Researcher: The target is a tetratricopeptide repeat protein from Nitrospirota.

Target sequence: MVQKSYEANLETALSYLKNDQRKDAVSTMKRALSQVPEDEKLPENLAYLKILFFCARFAIEDTDERIAYYYIKEGIKTKKFYADFLFLDIFLAKLQHRYGDMLSSIIAYLISIDLPDRDAYGYDFVNTDAINEVFTVYLPLAYNNTQNHAMILNVLNNTIEKVKEFSTGENVSKAYDIMRAMDFKSN

Starting minibinder: MKRERDRDRDREREDEEQEEFLEVLEEKWEKFDKLSDEMSPSDKRDFLIDLVRKFIDMAEDEEDD

Computed backbone of the complex, before any changes:
Amino acid sequence: MVQKSYEANLETALSYLKNDQRKDAVSTMKRALSQVPEDEKLPENLAYLKILFFCARFAIEDTDERIAYYYIKEGIKTKKFYADFLFLDIFLAKLQHRYGDMLSSIIAYLISIDLPDRDAYGYDFVNTDAINEVFTVYLPLAYNNTQNHAMILNVLNNTIEKVKEFSTGENVSKAYDIMRAMDFKSN
Amino acid sequence: MKRERDRDRDREREDEEQEEFLEVLEEKWEKFDKLSDEMSPSDKRDFLIDLVRKFIDMAEDEEDD
Repeated sequence: MVQKSYEANLETALSYLKNDQRKDAVSTMKRALSQVPEDEKLPENLAYLKILFFCARFAIEDTDERIAYYYIKEGIKTKKFYADFLFLDIFLAKLQHRYGDMLSSIIAYLISIDLPDRDAYGYDFVNTDAINEVFTVYLPLAYNNTQNHAMILNVLNNTIEKVKEFSTGENVSKAYDIMRAMDFKSN
Repeated sequence: MKRERDRDRDREREDEEQEEFLEVLEEKWEKFDKLSDEMSPSDKRDFLIDLVRKFIDMAEDEEDD
């Protein structure tokens, strides 16, 4: 069985992370990304998606916002790991003060967190701590920094009703409980 | 004309813009309702996300002024 060079470098980078060797992990993951041929940057290539996701996380942590934006948008185009890439998108939009984009990505995150194929593709931003952070911190921040709150609340409430029609998952229920508990109001 | 009439026209225009927004939203929600029973969860997600992005963009465009 012939392993591709970027697959080997992905494994090596993940081993560096386990051993607390972040600088080596970042360097190796960037090399892995550079080795993925354009014709293999496909939604079904899970190694590519993992490499891209870690590169996006590292870029955010290193405050390389232009590169993070690029990697996040490339990830979202694949329509895989949606909730994980959307979480990064929310955080980057916050850093860049793009509150409308932040808000739409929060709602997209809500739509995505209980999809049936989530666990086959997902990474660590669909858990209780992440959901709590998004809906107790990021949602009010984004909402309070936009106007036309009546329109925004209408969109949010209608989206919740539609999501309830096809999802009864644990993560969506947590998000609803959080939003209900926070006396969330237009102002 | 009085400035009170100018304020009334501005408020009436804002009300009309909100009504147009709600009409577009209602039309798209009805389309979603009609199609949703035959969509996979991934298709529902993609449709809803596209819809939400458009509506937030519309709300922001009204804020730019």

Modeller: Every structure and outcome here is a model's prediction, with nothing measured in an experiment.

Researcher: Does the variant with F32W in helix 1 and S42N and R45L in helix 2 gain or lose affinity?

Modeller: Neither; predicted affinity is conserved, and the starting design remains the current lead. L45 gives up arginine's hydrogen bond to the target's K79 backbone but reaches target F81 and F166, which may compensate. W32 keeps target K162 and loses F166, while N42 only grazes target F81.

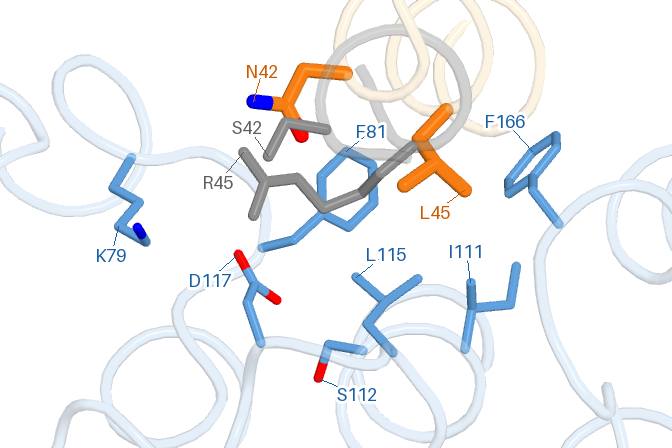
R45L and S42N near target K79, F81, L115 and F166, with old side chains gray, new ones orange and target residues blue. These views use one predicted model apiece and draw its polar contacts as dashes; the text goes by what most predictions agree on, which may be fewer bonds.

Researcher: Would P41V with E63T bind more weakly than the current lead, or more strongly?

Modeller: Probably neither; they are predicted to be roughly equal, so the lead stays. In helix 2, position 41 trades target P116 for L115, one nonpolar contact for another. Loop position 63 makes no lasting contact either way.

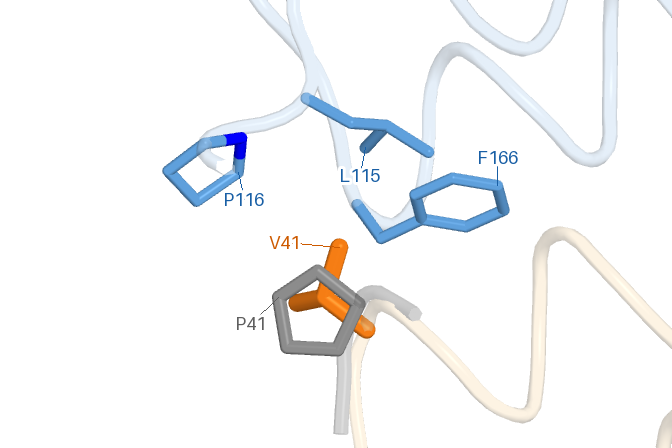
P41V beside target L115, P116 and F166.

Researcher: Is F32I with V52T harmful or helpful?

Modeller: Harmful, apparently: the prediction cannot place this variant reliably. In the lead, F32 rests on target K162 and F166, and V52 in helix 2 sits among target I107, V155 and T159. A hydroxyl may suit that largely nonpolar site poorly, but either substitution could be responsible.

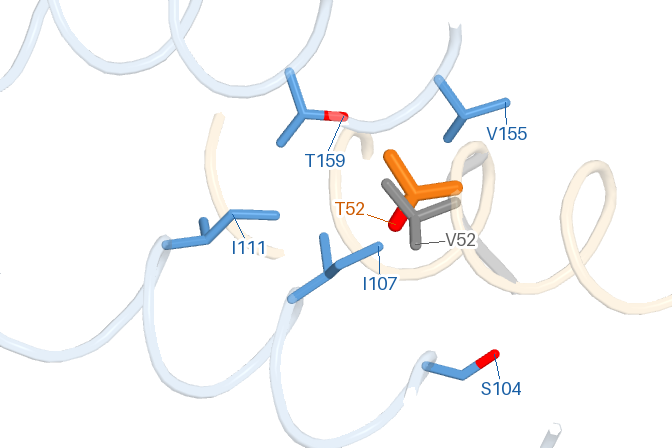
V52T among target I107, V155 and T159.

Researcher: What is the effect of R45L with E63K on binding?

Modeller: Negative, as modelled. Position 45 again exchanges target K79, Y82 and S112 for F81 and F166, and K63 newly touches target Q147. Binder L48 also loses target K162. Since R45L is tolerated in the first variant, its effect may depend on the accompanying substitutions.

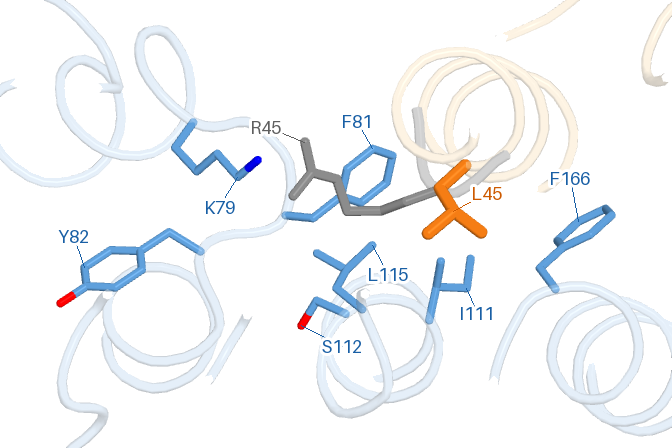
R45L with target K79, F81, Y82, S112 and F166.

Researcher: What would you expect from D46A and R53K, both in helix 2?

Modeller: Expect roughly unchanged binding, so neither is kept. K53 forms a salt bridge with target D101, where arginine only skims the surface, and A46 settles against target K79. Binder R45 loses its hold on target K79 and Y82, perhaps cancelling the gain.

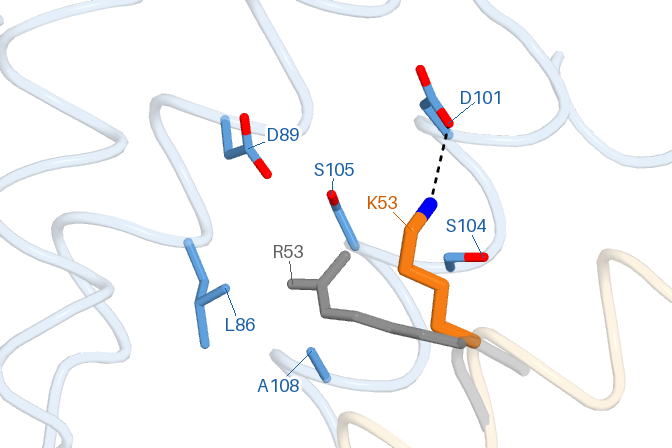
R53K near target D101, S104 and S105.

Researcher: Does F32Q with L48W gain or lose affinity?

Modeller: It loses predicted affinity, and no dependable binding mode emerges. The lead's L48, in helix 2, fits between target I111, K162 and F166. Tryptophan may be too bulky there, although losing the nearby binder F32 ring could also matter.

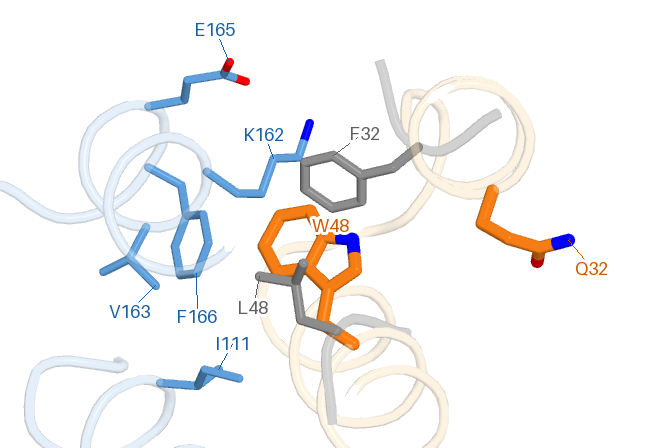
L48W and F32Q with target I111, K162 and F166.

Researcher: Would L48Y with E63R bind more weakly or more strongly?

Modeller: More weakly, most likely, and the predicted placement is again uncertain. The lead's E63 has no stable contact to lose, so suspicion falls on position 48. Both aromatic replacements are consistent with a leucine-sized space, though neither is tried alone.

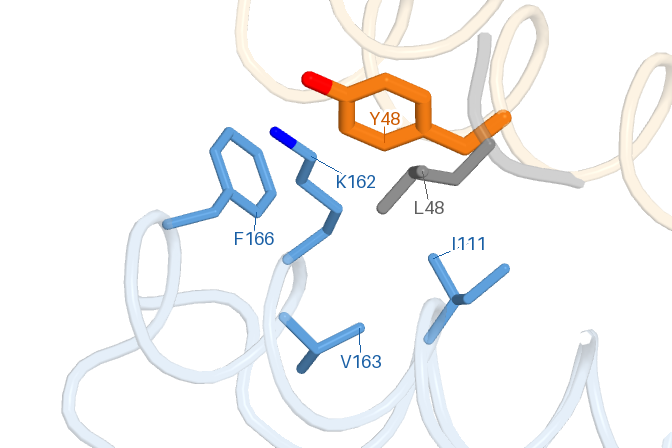
L48Y among target I111, K162, V163 and F166.

Researcher: Is the combination of W29F, I49H and E62I harmful or helpful?

Modeller: Helpful, by a large predicted margin, and it becomes the current lead. In helix 2, I49 offers only nonpolar contact with target Y82, A108 and I111. H49 keeps A108, meets target K80, F81 and I107, and hydrogen bonds to the side chain and backbone of target S104. In the loop, where E62 merely brushes target N148, I62 bonds to it through its backbone and lies against target M151. F29, in helix 1, retains tryptophan's contacts with target N158 and K162. The hydrogen bonds and loop packing plausibly both help, but their shares cannot be separated.

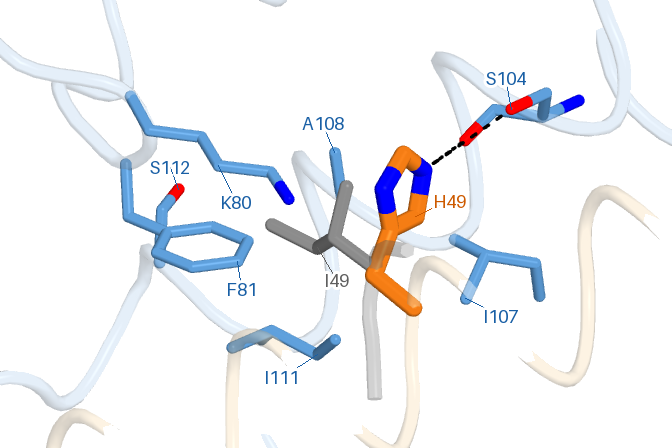
I49H with target K80, F81, S104, I107 and A108.

Researcher: How do E14F and L22Y in helix 1 affect binding?

Modeller: Positively, in the prediction, and both join the current lead. E14 has no regular partner, whereas F14 reaches target M151. Y22 keeps leucine's contact with target N154 and adds M151. Methionine pairs well with aromatic rings, so covering it more fully is a reasonable explanation.

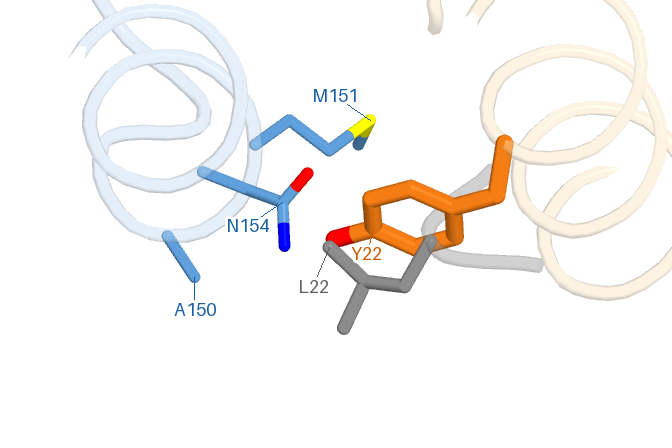
L22Y beside target A150, M151 and N154.

Researcher: What would you expect from D33E in helix 1 together with P41E?

Modeller: Expect much weaker binding. The binder shifts on the target, and its R53 leaves target S104. Yet E33 keeps aspartate's salt bridge to target K162, and position 41 is marginal before and after. These contacts do not explain so large a drop.

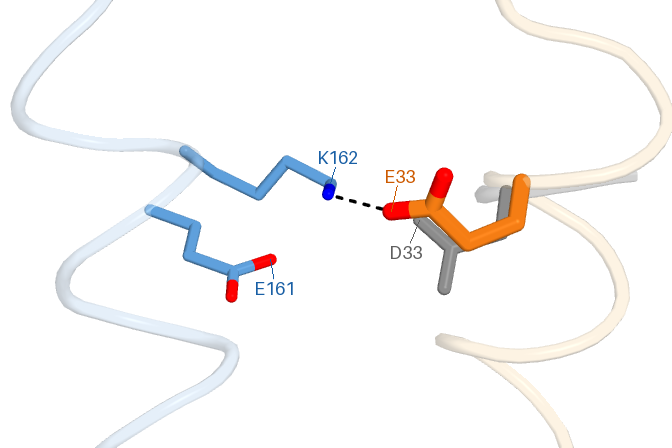
D33E near target E161 and K162, with the old binder laid onto the new pose.

Researcher: Does a variant with F14W, R45L and E60L gain or lose affinity?

Modeller: It loses a great deal of predicted affinity. W14 lets go of target M151, and L45 lacks arginine's contacts with target Y82, S112 and L115. At the end of helix 2, L60 gains target I152 but drops a backbone hydrogen bond to target Q147. Losses at separate sites may add up.

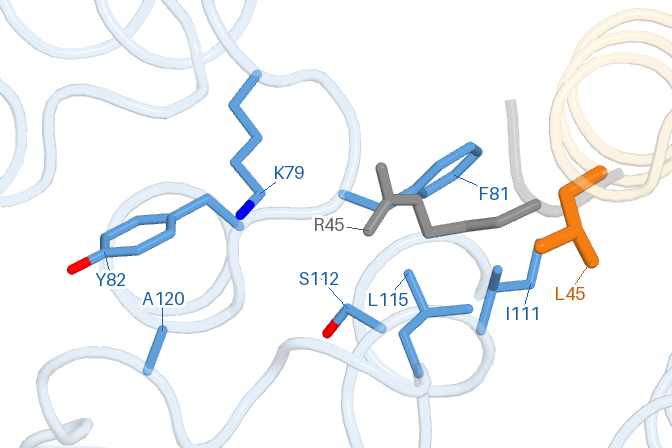
R45L with target F81, Y82, I111, S112 and L115.

Researcher: Would E60Q with D64P bind more weakly or more strongly?

Modeller: More strongly, the prediction suggests, making this the current lead. Q60 preserves glutamate's backbone hydrogen bond to target Q147 and adds a bond to that residue's backbone, plausibly because an amide can donate where a carboxylate cannot. In the loop, P64 rests against Q147, whereas D64 hardly reaches target N148. Either substitution could supply the gain.

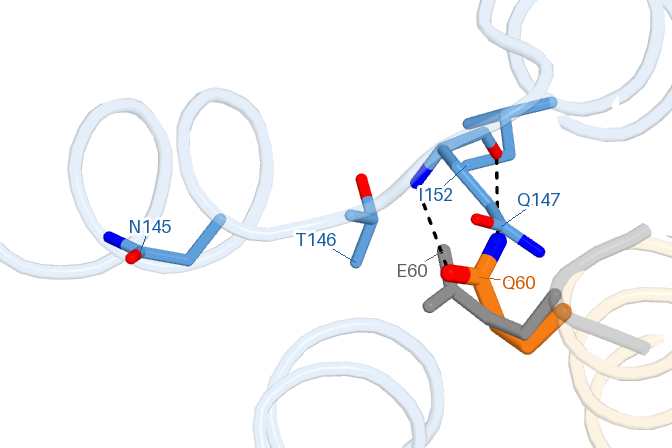
E60Q beside target T146, Q147 and I152.

Researcher: Are D33S, K44Y and R45D together harmful or helpful?

Modeller: Very harmful, apparently, with no trustworthy predicted arrangement. Serine cannot keep D33's salt bridge to target K162, and aspartate is probably too short to span target Y82, I111, S112 and L115 as R45 does. Tyrosine also replaces the helix 2 lysine lying against target F166. Which matters most is unclear.

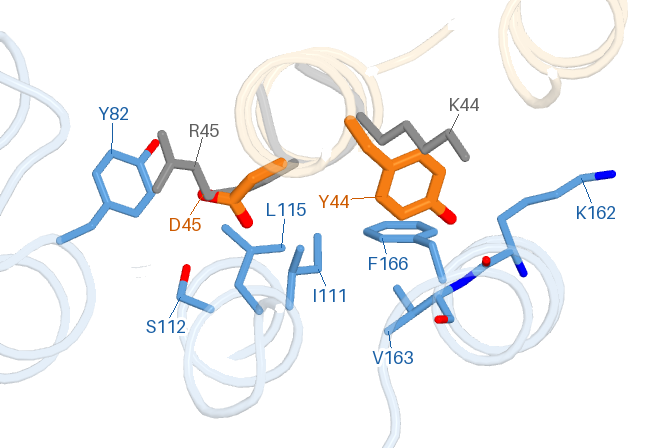
R45D and K44Y near target Y82, I111, L115 and F166, with the variant laid onto the earlier design's pose.

Researcher: What is the effect of P41I with S42G?

Modeller: Neutral, by prediction, so the lead stands. I41 firms up proline's faint contacts with target L115 and F166, while G42 loses serine's slight touch on L115. Extra packing at this edge seems to offer little.

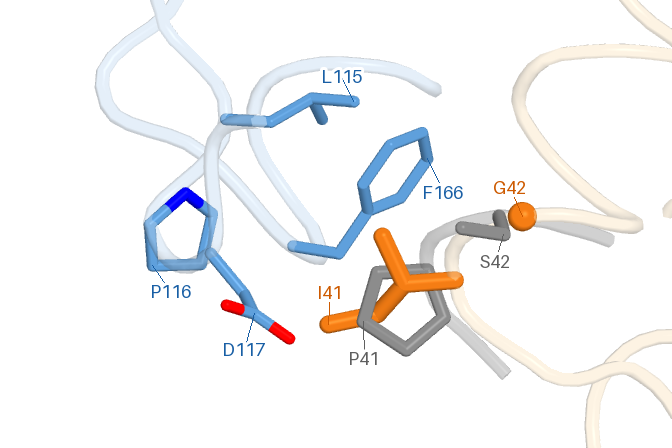
P41I and S42G near target L115, P116 and F166.

Researcher: What would you expect from K44I, R45F and P64Y?

Modeller: Expect weaker binding. I44 still meets target F166, but F45 exchanges target Y82 and S112 for F81 and F166, and Y64 loses proline's contact with target Q147. The added hydrophobic surface apparently fails to repay those losses.

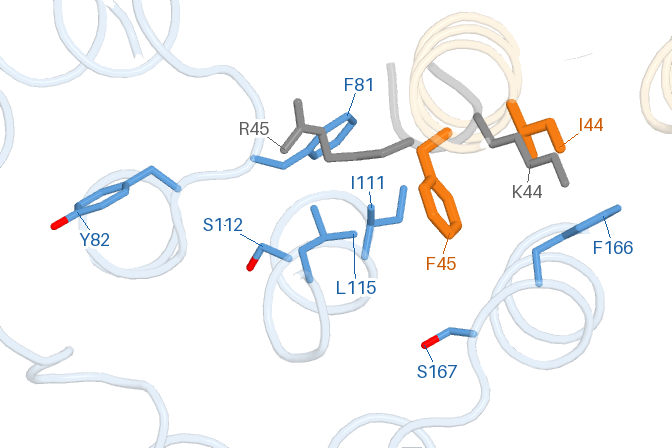
R45F and K44I with target F81, Y82, S112 and F166.

Researcher: Does F32Y with D43E gain or lose affinity?

Modeller: Neither; computed affinity is about the same, and the lead is retained. Y32 leans on target K162 just as phenylalanine does, and position 43 in helix 2 finds no steady partner with either acid.

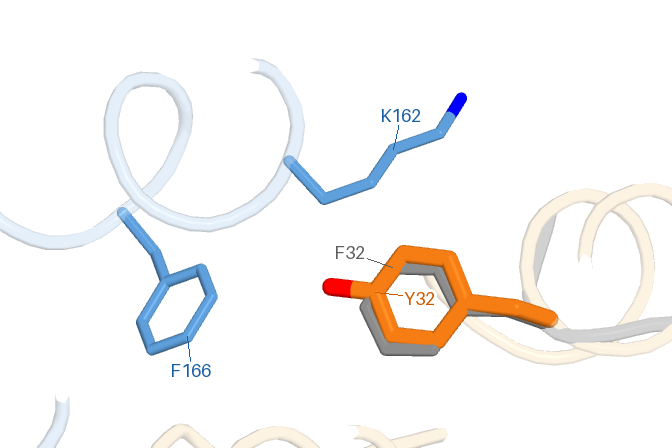
F32Y beside target K162 and F166.

Researcher: Would F21V with D33F, both in helix 1, bind more weakly or more strongly?

Modeller: Far more weakly, according to the prediction. V21 loses the ring's contacts with target M151 and V155. F33 lies against target N158, T159 and K162 but cannot form the salt bridge. Binder F14, L25 and F29 also lose contacts, suggesting that much of helix 1 is unseated.

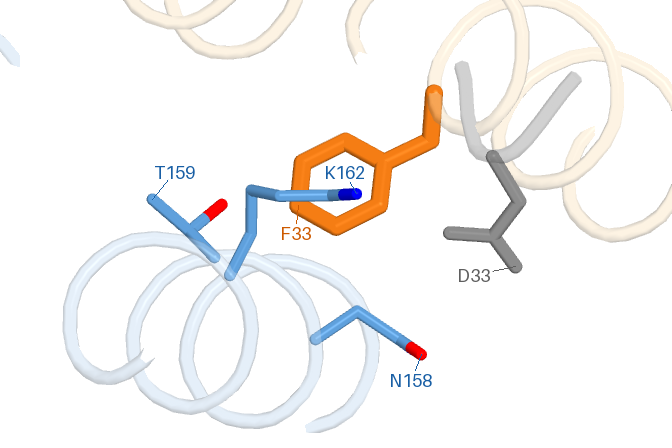
D33F near target N158, T159 and K162, with the old binder laid onto the new pose.

Researcher: Which design is best overall?

Modeller: The one carrying E14F, L22Y, W29F, I49H, E60Q, E62I and D64P. It is predicted to bind far better than the starting design, with a confidently modelled interface.

Final sequence: MKRERDRDRDRERFDEEQEEFYEVLEEKFEKFDKLSDEMSPSDKRDFLHDLVRKFIDMAQDIEPD

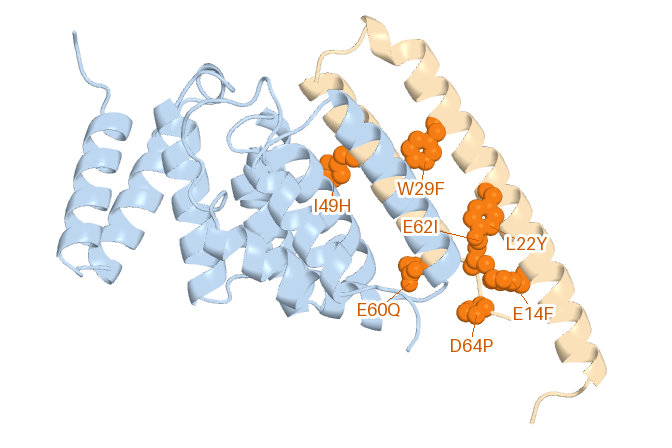
The whole final complex, with the target pale blue, the binder pale orange and side chains that differ from the start as orange spheres.

Researcher: What does this target want from a binder?

Modeller: The predictions favor aromatic and nonpolar cover over target M151 and V155, supplied by binder F14, F21, Y22, L25, F55 and I62. They also favor aliphatic side chains at binder 48 and 52, and binder F29 and D33 beside target K162.

Polar contacts appear useful in specific places. Binder Q60 and the I62 backbone hydrogen bond to the target's Q147 and N148 loop, with binder P64 alongside. Binder H49 combines packing with a hydrogen bond, though its partner in the final design is target Y82 rather than S104. Binder R45 spans target Y82, I111, S112 and L115, and no variant replacing it comes out ahead.

The predictions disfavor variants with large rings at binder 48, threonine at 52, valine at 21 or a replacement for D33, and show little to gain at 41 to 43 or 63. Because every variant combines substitutions, these preferences for individual positions remain inferences.